A nanobody against an archaeal N-acetyltransferase

The nanobody covers a surface of helices, strands and loops, rich in aromatic and acidic side chains, on ribosomal-protein-alanine N-acetyltransferase from unclassified Candidatus Bathyarchaeota. All structures and binding effects here are computed rather than measured.

Target sequence: MEAYSNWGEASWEGVEMGIEIRPFKPEDLDEVYAIERRSFLWPWSKGVFIHFYRVTPHLFLVAIADGRIVGYVMGEMEEDGGVKVGHVINIAVHEAYRRRGIGSRLMGEMERIFRELGAEKVRLEVREGNEEAMAFYRHLGYRETGMLKRYYWGLTAVKMEKSLSDER

Starting binder: QVQLQESGGGLVQPGGSLRLSCAASGSISSFDHMGWYRQVPGKERELVATILSSGSAFFADSARGRFTISRGNAKNTVYLQMNNLKPEDTAVYYCWSVQLGERRYETWGQGTQVTVSS

Predicted complex (target, then binder):
């Protein structure tokens, strides 16, 4: 049934706008910060976002849908015993846009950049008990590889990694 | 609470050197990015230098070539070696750090005065 012939297809363009992913610009700061504040119990300040823009601008991406910032991902490159490692240090998606693949798109683009920079794997940390995030990362091919005990505040994190060396 | 504590500030003549140190106190054992900012009265804090988890360092233009930054691994300590100091380097210097991951803390020290004067 084409319930929306002329009038029933009315919601189309606005609903199916594509997702653009690009580097962060300082003009995005307020929108990014608004998402940060709603996404984390201990949000970073705006100054931290500007710090990462200054030092690793190529590893700070935003997602745009419906003419607005709807998510972001931040990363850095590390070396561990001569092996280059991509480290995803922050990711968040606007709550109204979750479950639409935006997180997967952000992670995919970051992983592509890490691969171009020579990373052999990607690592990240997830708070113990955050089953939703762990399920998301497992779906993307990440595996648990250890625990980080954090005596400050009593928090423990699960380490997760994904190999980039495979041709998949 | 975790505190960053600076030391090594003071009065020095133009052309002189100072080494600033910053150490974490409390129960935290590491920070991912650390660095130094400075503030002249009536102005906003400005970047001097930062050091990333990778060991890479970033410097403001005013510091490049004169300053070096290093970390005391495993001790949550950062050092700023300042050489060929100029009167315009006079400021309060603040240690800064950020923890990555779920803890997400940004931490500032209380500041140490550096005065470059003849």
């Amino acid at each position: 049934m084409e319930a929306y012939s002329n009038w029933g297809e009315a919601s189309w363009e606005g609903v199916e706008m594509g997702i653009e992913i690009r580097p962060f610009k300082p003009e995005d700061l307020d929108e990014v910060y608004a998402i940060e504040r709603r996404s984390f119990l201990w949000p970073w300040s705006k100054g931290v976002f500007i710090h990462f823009y200054r030092v690793t601008p190529h590893l700070f991406l935003v997602a745009i849908a419906d003419g607005r910032i709807v998510g972001y991902v931040m990363g850095e490159m590390e070396e561990d015993g001569g092996v280059k490692v991509g480290h995803v240090i922050n990711i968040a998606v606007h709550e109204a846009y979750r479950r639409r693949g935006i997180g997967s798109r952000l992670m995919g683009e970051m992983e592509r950049i890490f691969r171009e920079l020579g990373a052999e794997k990607v690592r990240l940390e997830v708070r113990e008990g955050n089953e939703e995030a762990m399920a998301f990362y497992r779906h993307l091919g990440y595996r648990e590889t250890g625990m980080l005990k954090r005596y400050y505040w009593g928090l423990t994190a699960v380490k997760m990694e994904k190999s980039l060396s495979d041709e998949r | 609470q975790v505190q960053l504590q600076e030391s090594g500030g003071g009065l020095v003549q133009p052309g002189g050197s100072l080494r600033l140190s910053c150490a974490a106190s409390g129960s935290i054992s590491s920070f991912d990015h650390m660095g130094w900012y400075r503030q002249v009265p009536g102005k906003e804090r400005e970047l001097v230098a930062t050091i990333l988890s990778s060991g890479s360092a970033f410097f403001a233009d005013s510091a490049r070539g004169r300053f070096t930054i290093s970390r005391g691994n495993a001790k949550n300590t950062v050092y700023l070696q300042m050489n060929n100091l100029k009167p315009e380097d006079t400021a309060v210097y603040y240690c800064w750090s950020v923890q990555l991951g779920e803890r997400r803390y940004e931490t500032w020290g209380q500041g140490t005065q550096v005065t470059v004067s003849s």

Numbering runs sequentially along each chain, without an antibody scheme. Each candidate is built from, and compared with, the best design so far, called the reference.

With Val98 to Leu and Glu102 to Pro, both in CDR3, the binder's predicted grip is tighter than before. Leu98 keeps valine's contacts with target Trp44 and Val48 and also reaches Phe52. Position 102 leaves target Arg127 to rest against Glu125 and Ala157. Extra nonpolar contact and a stiffer loop could each contribute. Both swaps enter the reference.

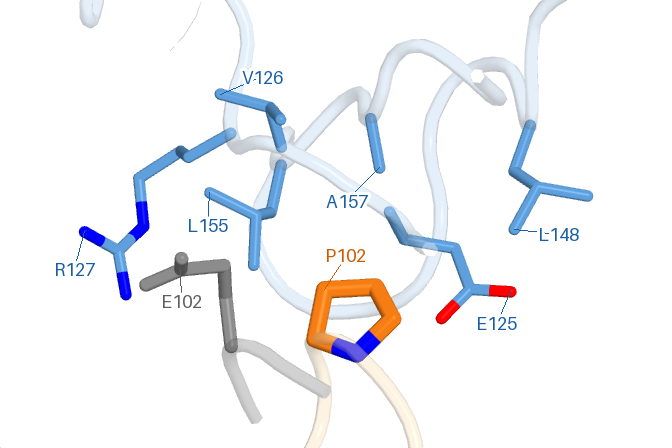
Glu102 to Pro, with the old side chain gray, the new one orange, and target residues including Glu125, Arg127 and Ala157 blue. Only one of the repeated predictions is pictured each time, with dashes for its possible hydrogen bonds; the text goes by what most predictions agree on, which may be fewer bonds.

The next candidate carries Ser27 to Val and Leu100 to Asp, and its predicted affinity decreases. Position 27, in CDR1, has no stable partner either way. Leu100 lies against target Trp44 and Ile89, contacts that aspartate loses, plausibly because charge suits them poorly. The binder also shifts, and its Arg103 replaces Arg104 in a salt bridge to target Glu36. Neither swap is kept.

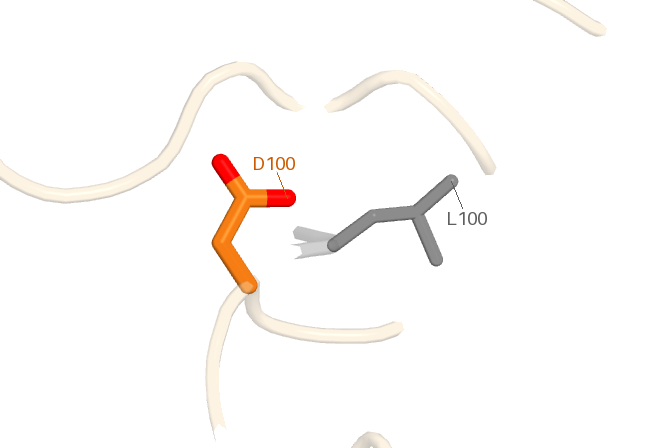
Leu100 to Asp, with the old binder laid onto the new pose.

Modelling Ser27 to Thr with Ile28 to Ser suggests unchanged binding. Neither CDR1 position holds a lasting contact before or after, which probably explains the tolerance. The reference stays.

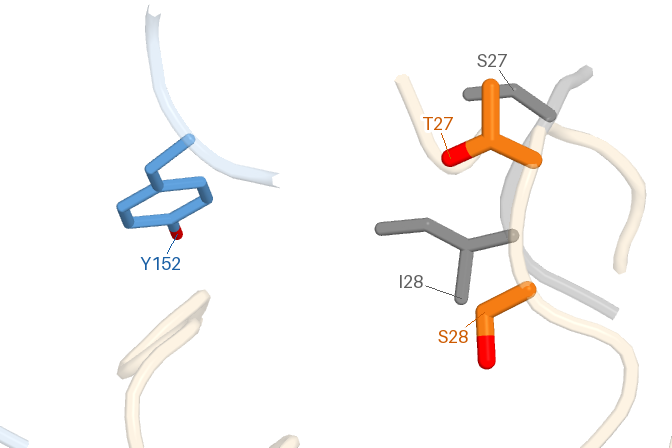
Ser27 to Thr and Ile28 to Ser, shown with target Tyr152.

The binder bearing Trp96 to Tyr and Arg104 to Leu is predicted to outperform the reference. Tyr96 stays against target His51 and adds a hydrogen bond to it. Leu104 gives up arginine's bonds, including those to target Glu36 and Asn90, and settles on the nonpolar Trp44, Val48 and Phe52. In this design binder Arg103 serves the vacated polar site, so the loop may gain by satisfying both patches, though neither swap is tested alone. Both are carried forward.

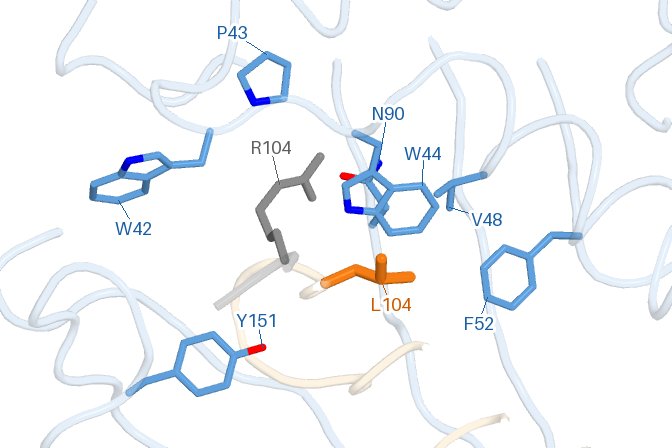
Arg104 to Leu among target Trp44, Val48, Phe52 and Asn90.

Judged against this new reference, Arg103 to Gly with Leu104 to Arg confers diminished predicted binding. Arg104 recovers target Glu36, Phe40 and Asn90, but leucine's contacts with Val48 and Phe52 go. Gly103 only grazes target Trp153 and loses the backbone bond to Tyr151. Arginine followed by leucine seems the better arrangement, and it stays.

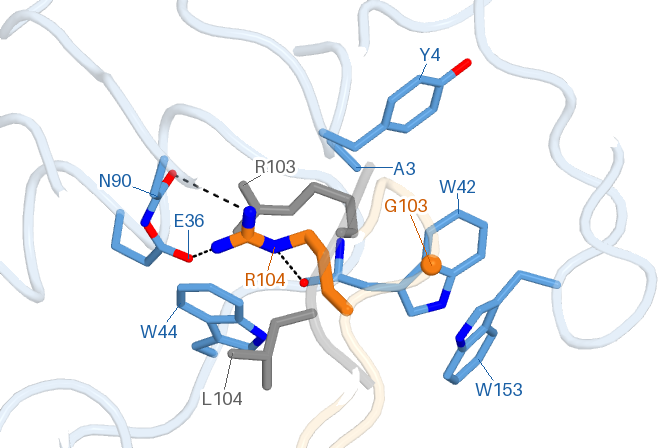
Arg103 to Gly and Leu104 to Arg, with target Glu36, Trp44, Asn90 and Trp153.

Changing Leu52 to Met and Arg103 to Asn badly hurts predicted binding. In CDR2, methionine meets target Val55 as leucine does. Asn103, however, loses arginine's salt bridge to target Glu36, hydrogen bonds to Trp42, Asn90 and Tyr151, and packing against Phe40 and Trp153, and the binder moves. A short, neutral amide probably cannot span this site. The pair is dropped.

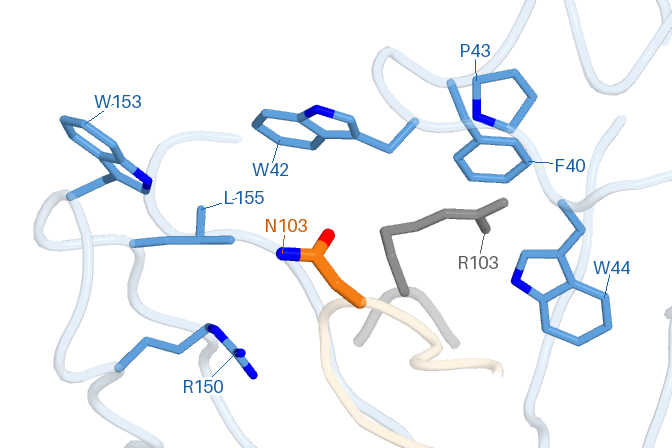
Arg103 to Asn, with target Phe40, Trp42, Arg150 and Trp153.

With Phe31 to Met and Leu52 to Tyr, the modelled grip is looser. Phe31, in CDR1, lies across target Glu78 and Asp80, while methionine retains only Glu78. Tyr52 adds target Thr56 to its Val55 contact, but the binder's first two residues let go of target Tyr152. The losses may outweigh the gains, and the reference stands.

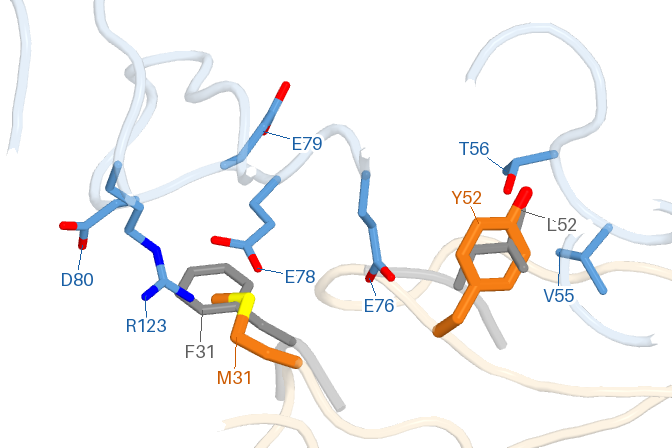
Phe31 to Met and Leu52 to Tyr, with target Val55, Thr56, Glu78 and Asp80.

Ser53 to Asn and Tyr96 to Ile come together, and computed affinity falls. Asn53 keeps serine's hydrogen bond to target Glu76 and adds one to Glu78. Ile96 loses hold of target His51, and binder His33 also stops bonding to that residue. Weaker support for His51 is a plausible cause. Neither swap is retained.

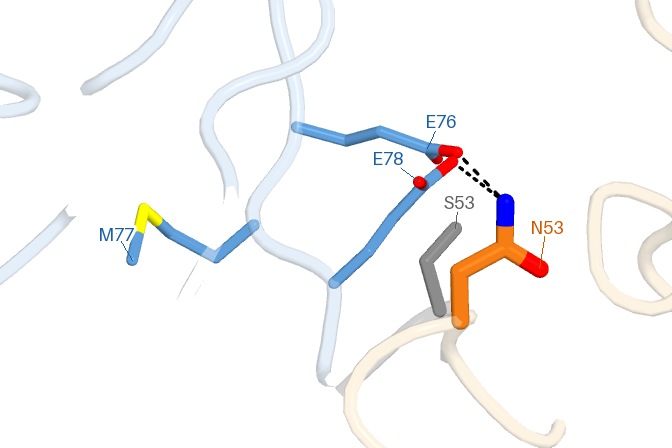
Ser53 to Asn beside target Glu76, Met77 and Glu78.

Modelling Gly101 to Leu with Leu104 to Tyr suggests poorer binding. Leu101 reaches target Arg150, where glycine only skims Glu125 and Tyr151. Tyr104 keeps target Trp44 and Phe52, trades Val48 for Ile89 and bonds to Glu76. These local contacts do not explain the decline, but binder Val2 and Gln99 lose their bonds to target Tyr152, so the added bulk may disturb the fit elsewhere. The candidate is set aside.

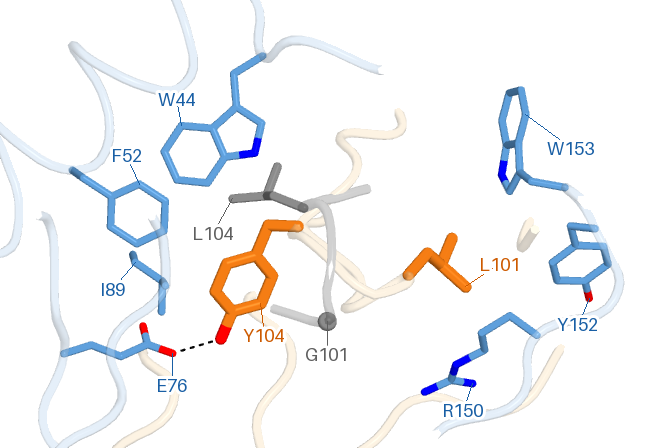
Gly101 to Leu and Leu104 to Tyr, with target Trp44, Phe52, Glu76 and Arg150.

The binder bearing Gly101 to Met and Pro102 to His is expected to underperform the reference. Methionine, like glycine, makes only glancing contact. Pro102 nestles among target Glu125, Leu148, Tyr151, Leu155 and Ala157; histidine gains Val126 but loses both leucines and the alanine. This largely nonpolar patch appears to suit the compact proline, which stays along with Gly101.

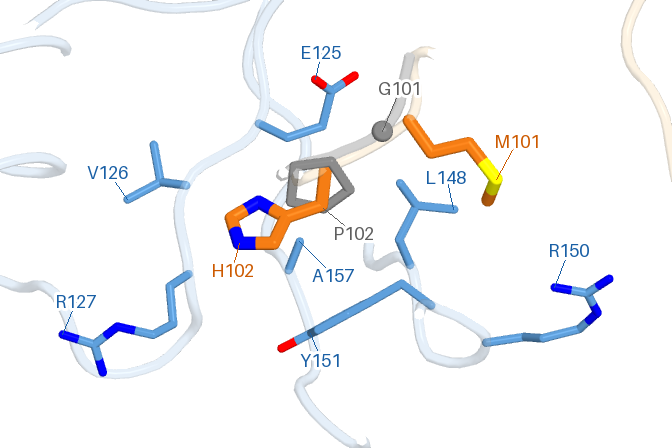
Gly101 to Met and Pro102 to His, with target Glu125, Leu148, Tyr151 and Ala157.

Against the reference, Ser54 to Gly with Tyr105 to Glu confers greatly diminished predicted binding. Gly54 loses serine's backbone hydrogen bond with target Met77, perhaps through added flexibility. Tyr105 lies against target Tyr152 and Trp153, whereas glutamate keeps only Trp153, and other bonds to Tyr152 disappear too. Either swap could be costly, and both are discarded.

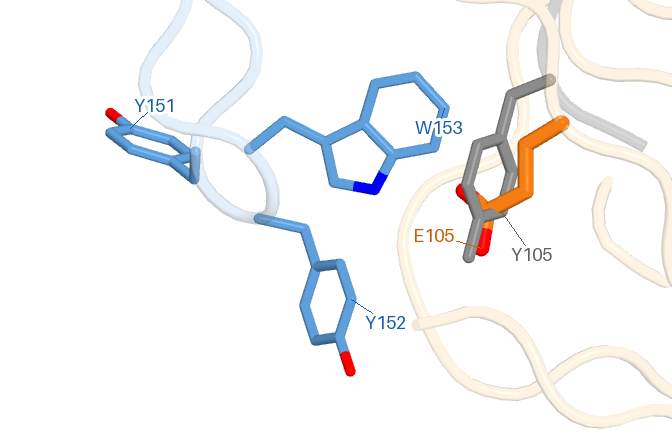
Tyr105 to Glu beside target Tyr151, Tyr152 and Trp153.

Changing Phe58 to Tyr and Tyr105 to Asp hurts modelled binding. Tyr58 preserves the CDR2 ring's contacts with target Arg54 and Val55, but Asp105 holds neither Tyr152 nor Trp153 of the target. Both acids tried at 105 shed aromatic contacts, which suggests that a ring belongs there. The reference is unchanged.

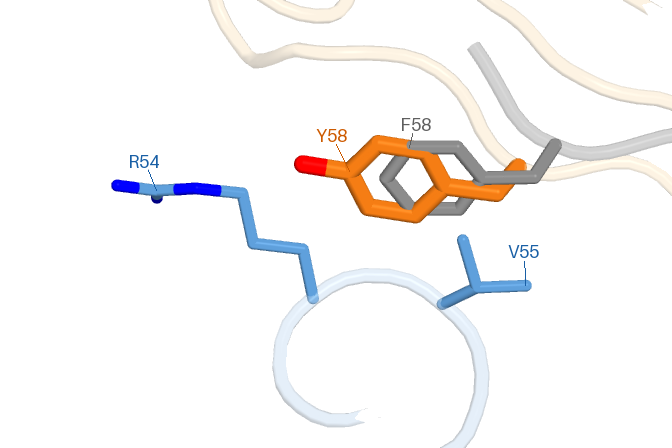
Phe58 to Tyr beside target Arg54 and Val55.

With Leu98 to Met and Gly101 to Asp, the predicted grip loosens. Met98 keeps leucine's contacts with target His51 and Phe52 and adds Val48. Asp101 forms a hydrogen bond to target His87 and a salt bridge to Arg123, but sits near the like-charged Glu125. Repulsion, or the loss of glycine's backbone freedom, may outweigh those bonds. Neither swap goes forward.

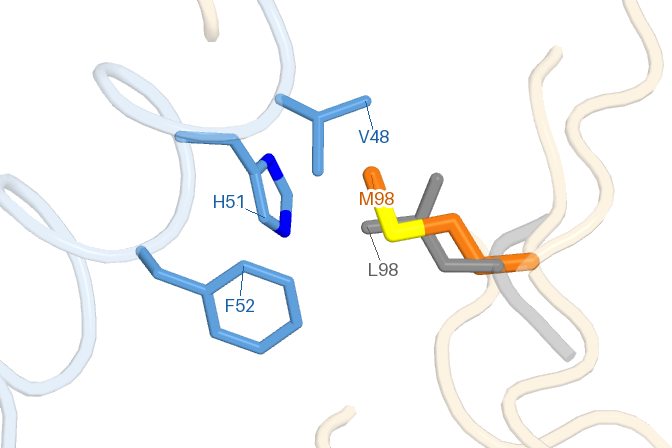
Leu98 to Met, with target Val48, His51 and Phe52.

The next candidate carries Phe31 to Tyr and His33 to Leu, and predicted affinity drops sharply. No reliable placement of the binder emerges, so its new contacts cannot be read. In the reference, His33 hydrogen-bonds to target His51 and Glu76 and touches Phe52. Leucine's side chain cannot make those bonds, a plausible cause, although Tyr31 may share the blame. Both are rejected.

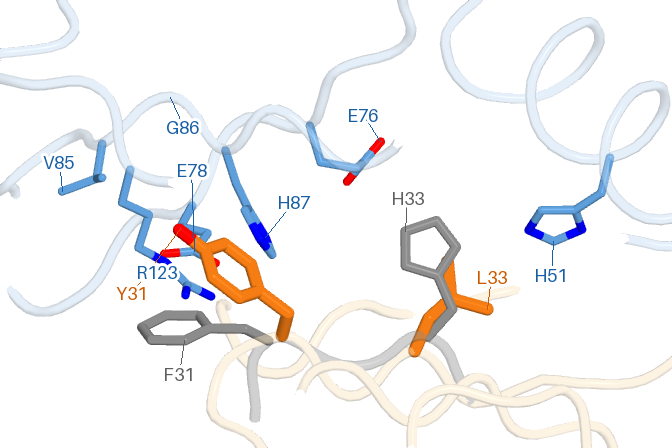
Phe31 to Tyr and His33 to Leu laid onto the earlier design's pose, with target His51, Glu76 and Glu78.

Modelling Leu100 to Ile with Glu106 to Asp suggests weaker binding. Leu100 now rests on target Glu76, while isoleucine merely brushes Phe52, His87 and Ile89. Asp106 keeps target Val48 but loses the hydrogen bond to Ser45, probably for lack of reach. Even conservative swaps alter shape and length, and these are not kept.

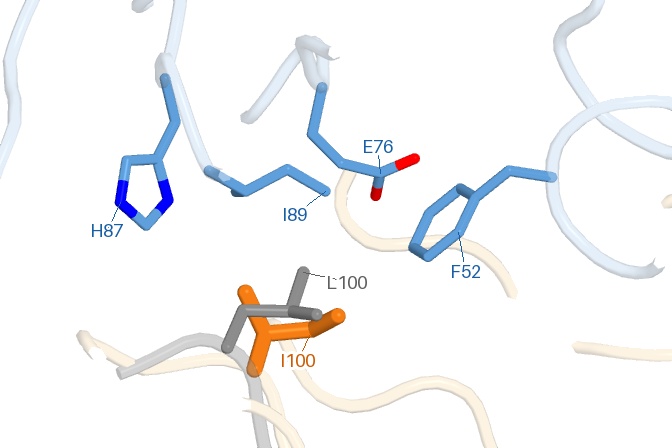
Leu100 to Ile among target Phe52, Glu76, His87 and Ile89.

The binder bearing Phe31 to Ile and Phe58 to Ile is predicted to fall short of the reference. Ile31 loses target Glu78 and Asp80, and Ile58 keeps target Val55 but not Arg54. Binder Asp32 also ends up near target Glu78, a possible repulsion. Flat rings seem to cover these surfaces better than branched chains, and both phenylalanines stay.

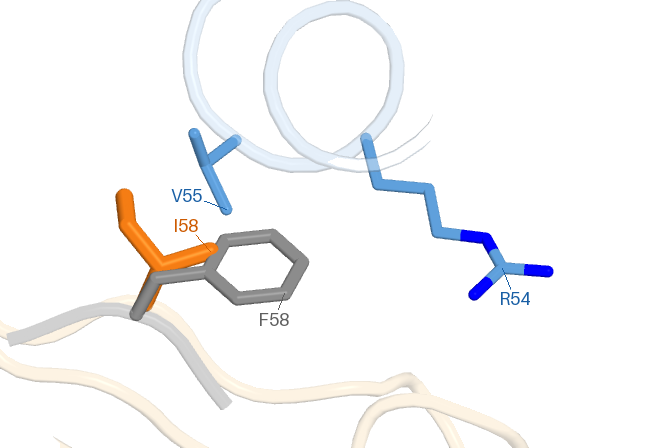
Phe58 to Ile beside target Arg54 and Val55.

Judged against the reference, Phe31 to Asn with Pro102 to Tyr gives reduced computed binding. Asn31 retains target Glu78 but not Asp80. Tyr102 bonds to target Glu2 and Tyr151 and gains Val126 and Arg127, yet leaves Leu148 and Leu155. Bonds to target Tyr152 also go, so the new contacts apparently fail to repay the old. Neither swap is adopted.

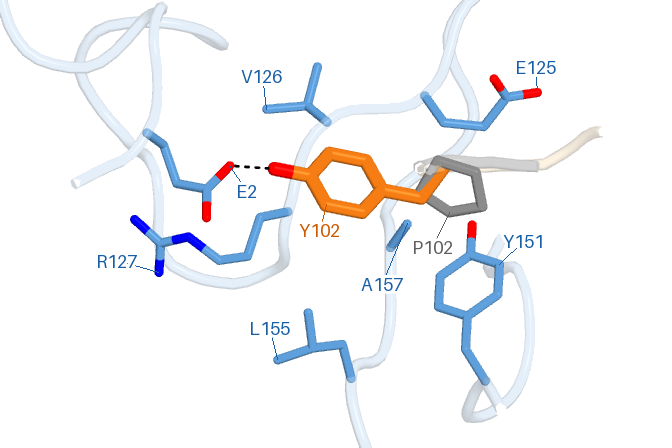
Pro102 to Tyr, with target Glu2, Glu125, Arg127 and Tyr151.

The best design overall combines Trp96 to Tyr, Val98 to Leu, Glu102 to Pro and Arg104 to Leu. It is predicted to bind far better than the start, with a confidently modelled interface.

Final binder: QVQLQESGGGLVQPGGSLRLSCAASGSISSFDHMGWYRQVPGKERELVATILSSGSAFFADSARGRFTISRGNAKNTVYLQMNNLKPEDTAVYYCYSLQLGPRLYETWGQGTQVTVSS

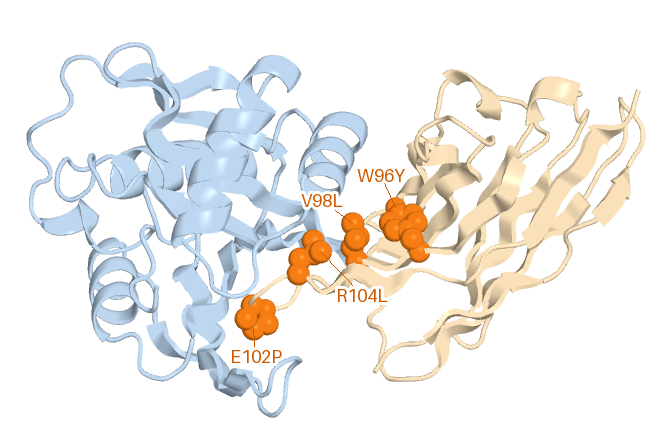
The final complex, with the target pale blue, the binder pale orange and side chains that differ from the start as orange spheres.

Because the swaps come in pairs, preferences at single positions remain inferences. In CDR3, the predictions favor arginine at 103 for target Glu36 and Asn90, beside leucine at 104 for target Trp44, Val48 and Phe52. They favor a compact proline at 102 against target Leu148 and Leu155, leucines at 98 and 100, an aromatic ring at 105 for target Tyr152 and Trp153, and glutamate at 106 to reach target Ser45. Target His51 appears to want hydrogen-bonding partners, supplied by binder His33 and Tyr96, while rings at binder 31 and 58 extend the covered surface.

The predictions argue against acids at binder 100 or 105, short side chains at 103, purely aliphatic ones at 33 or 96, large rings at 102, and bulk or charge in place of Gly101. They also favor preserving the existing network over simply adding contacts: many candidates with weaker predicted binding gain a contact locally while losing the backbone bond from binder Val2 to target Tyr152.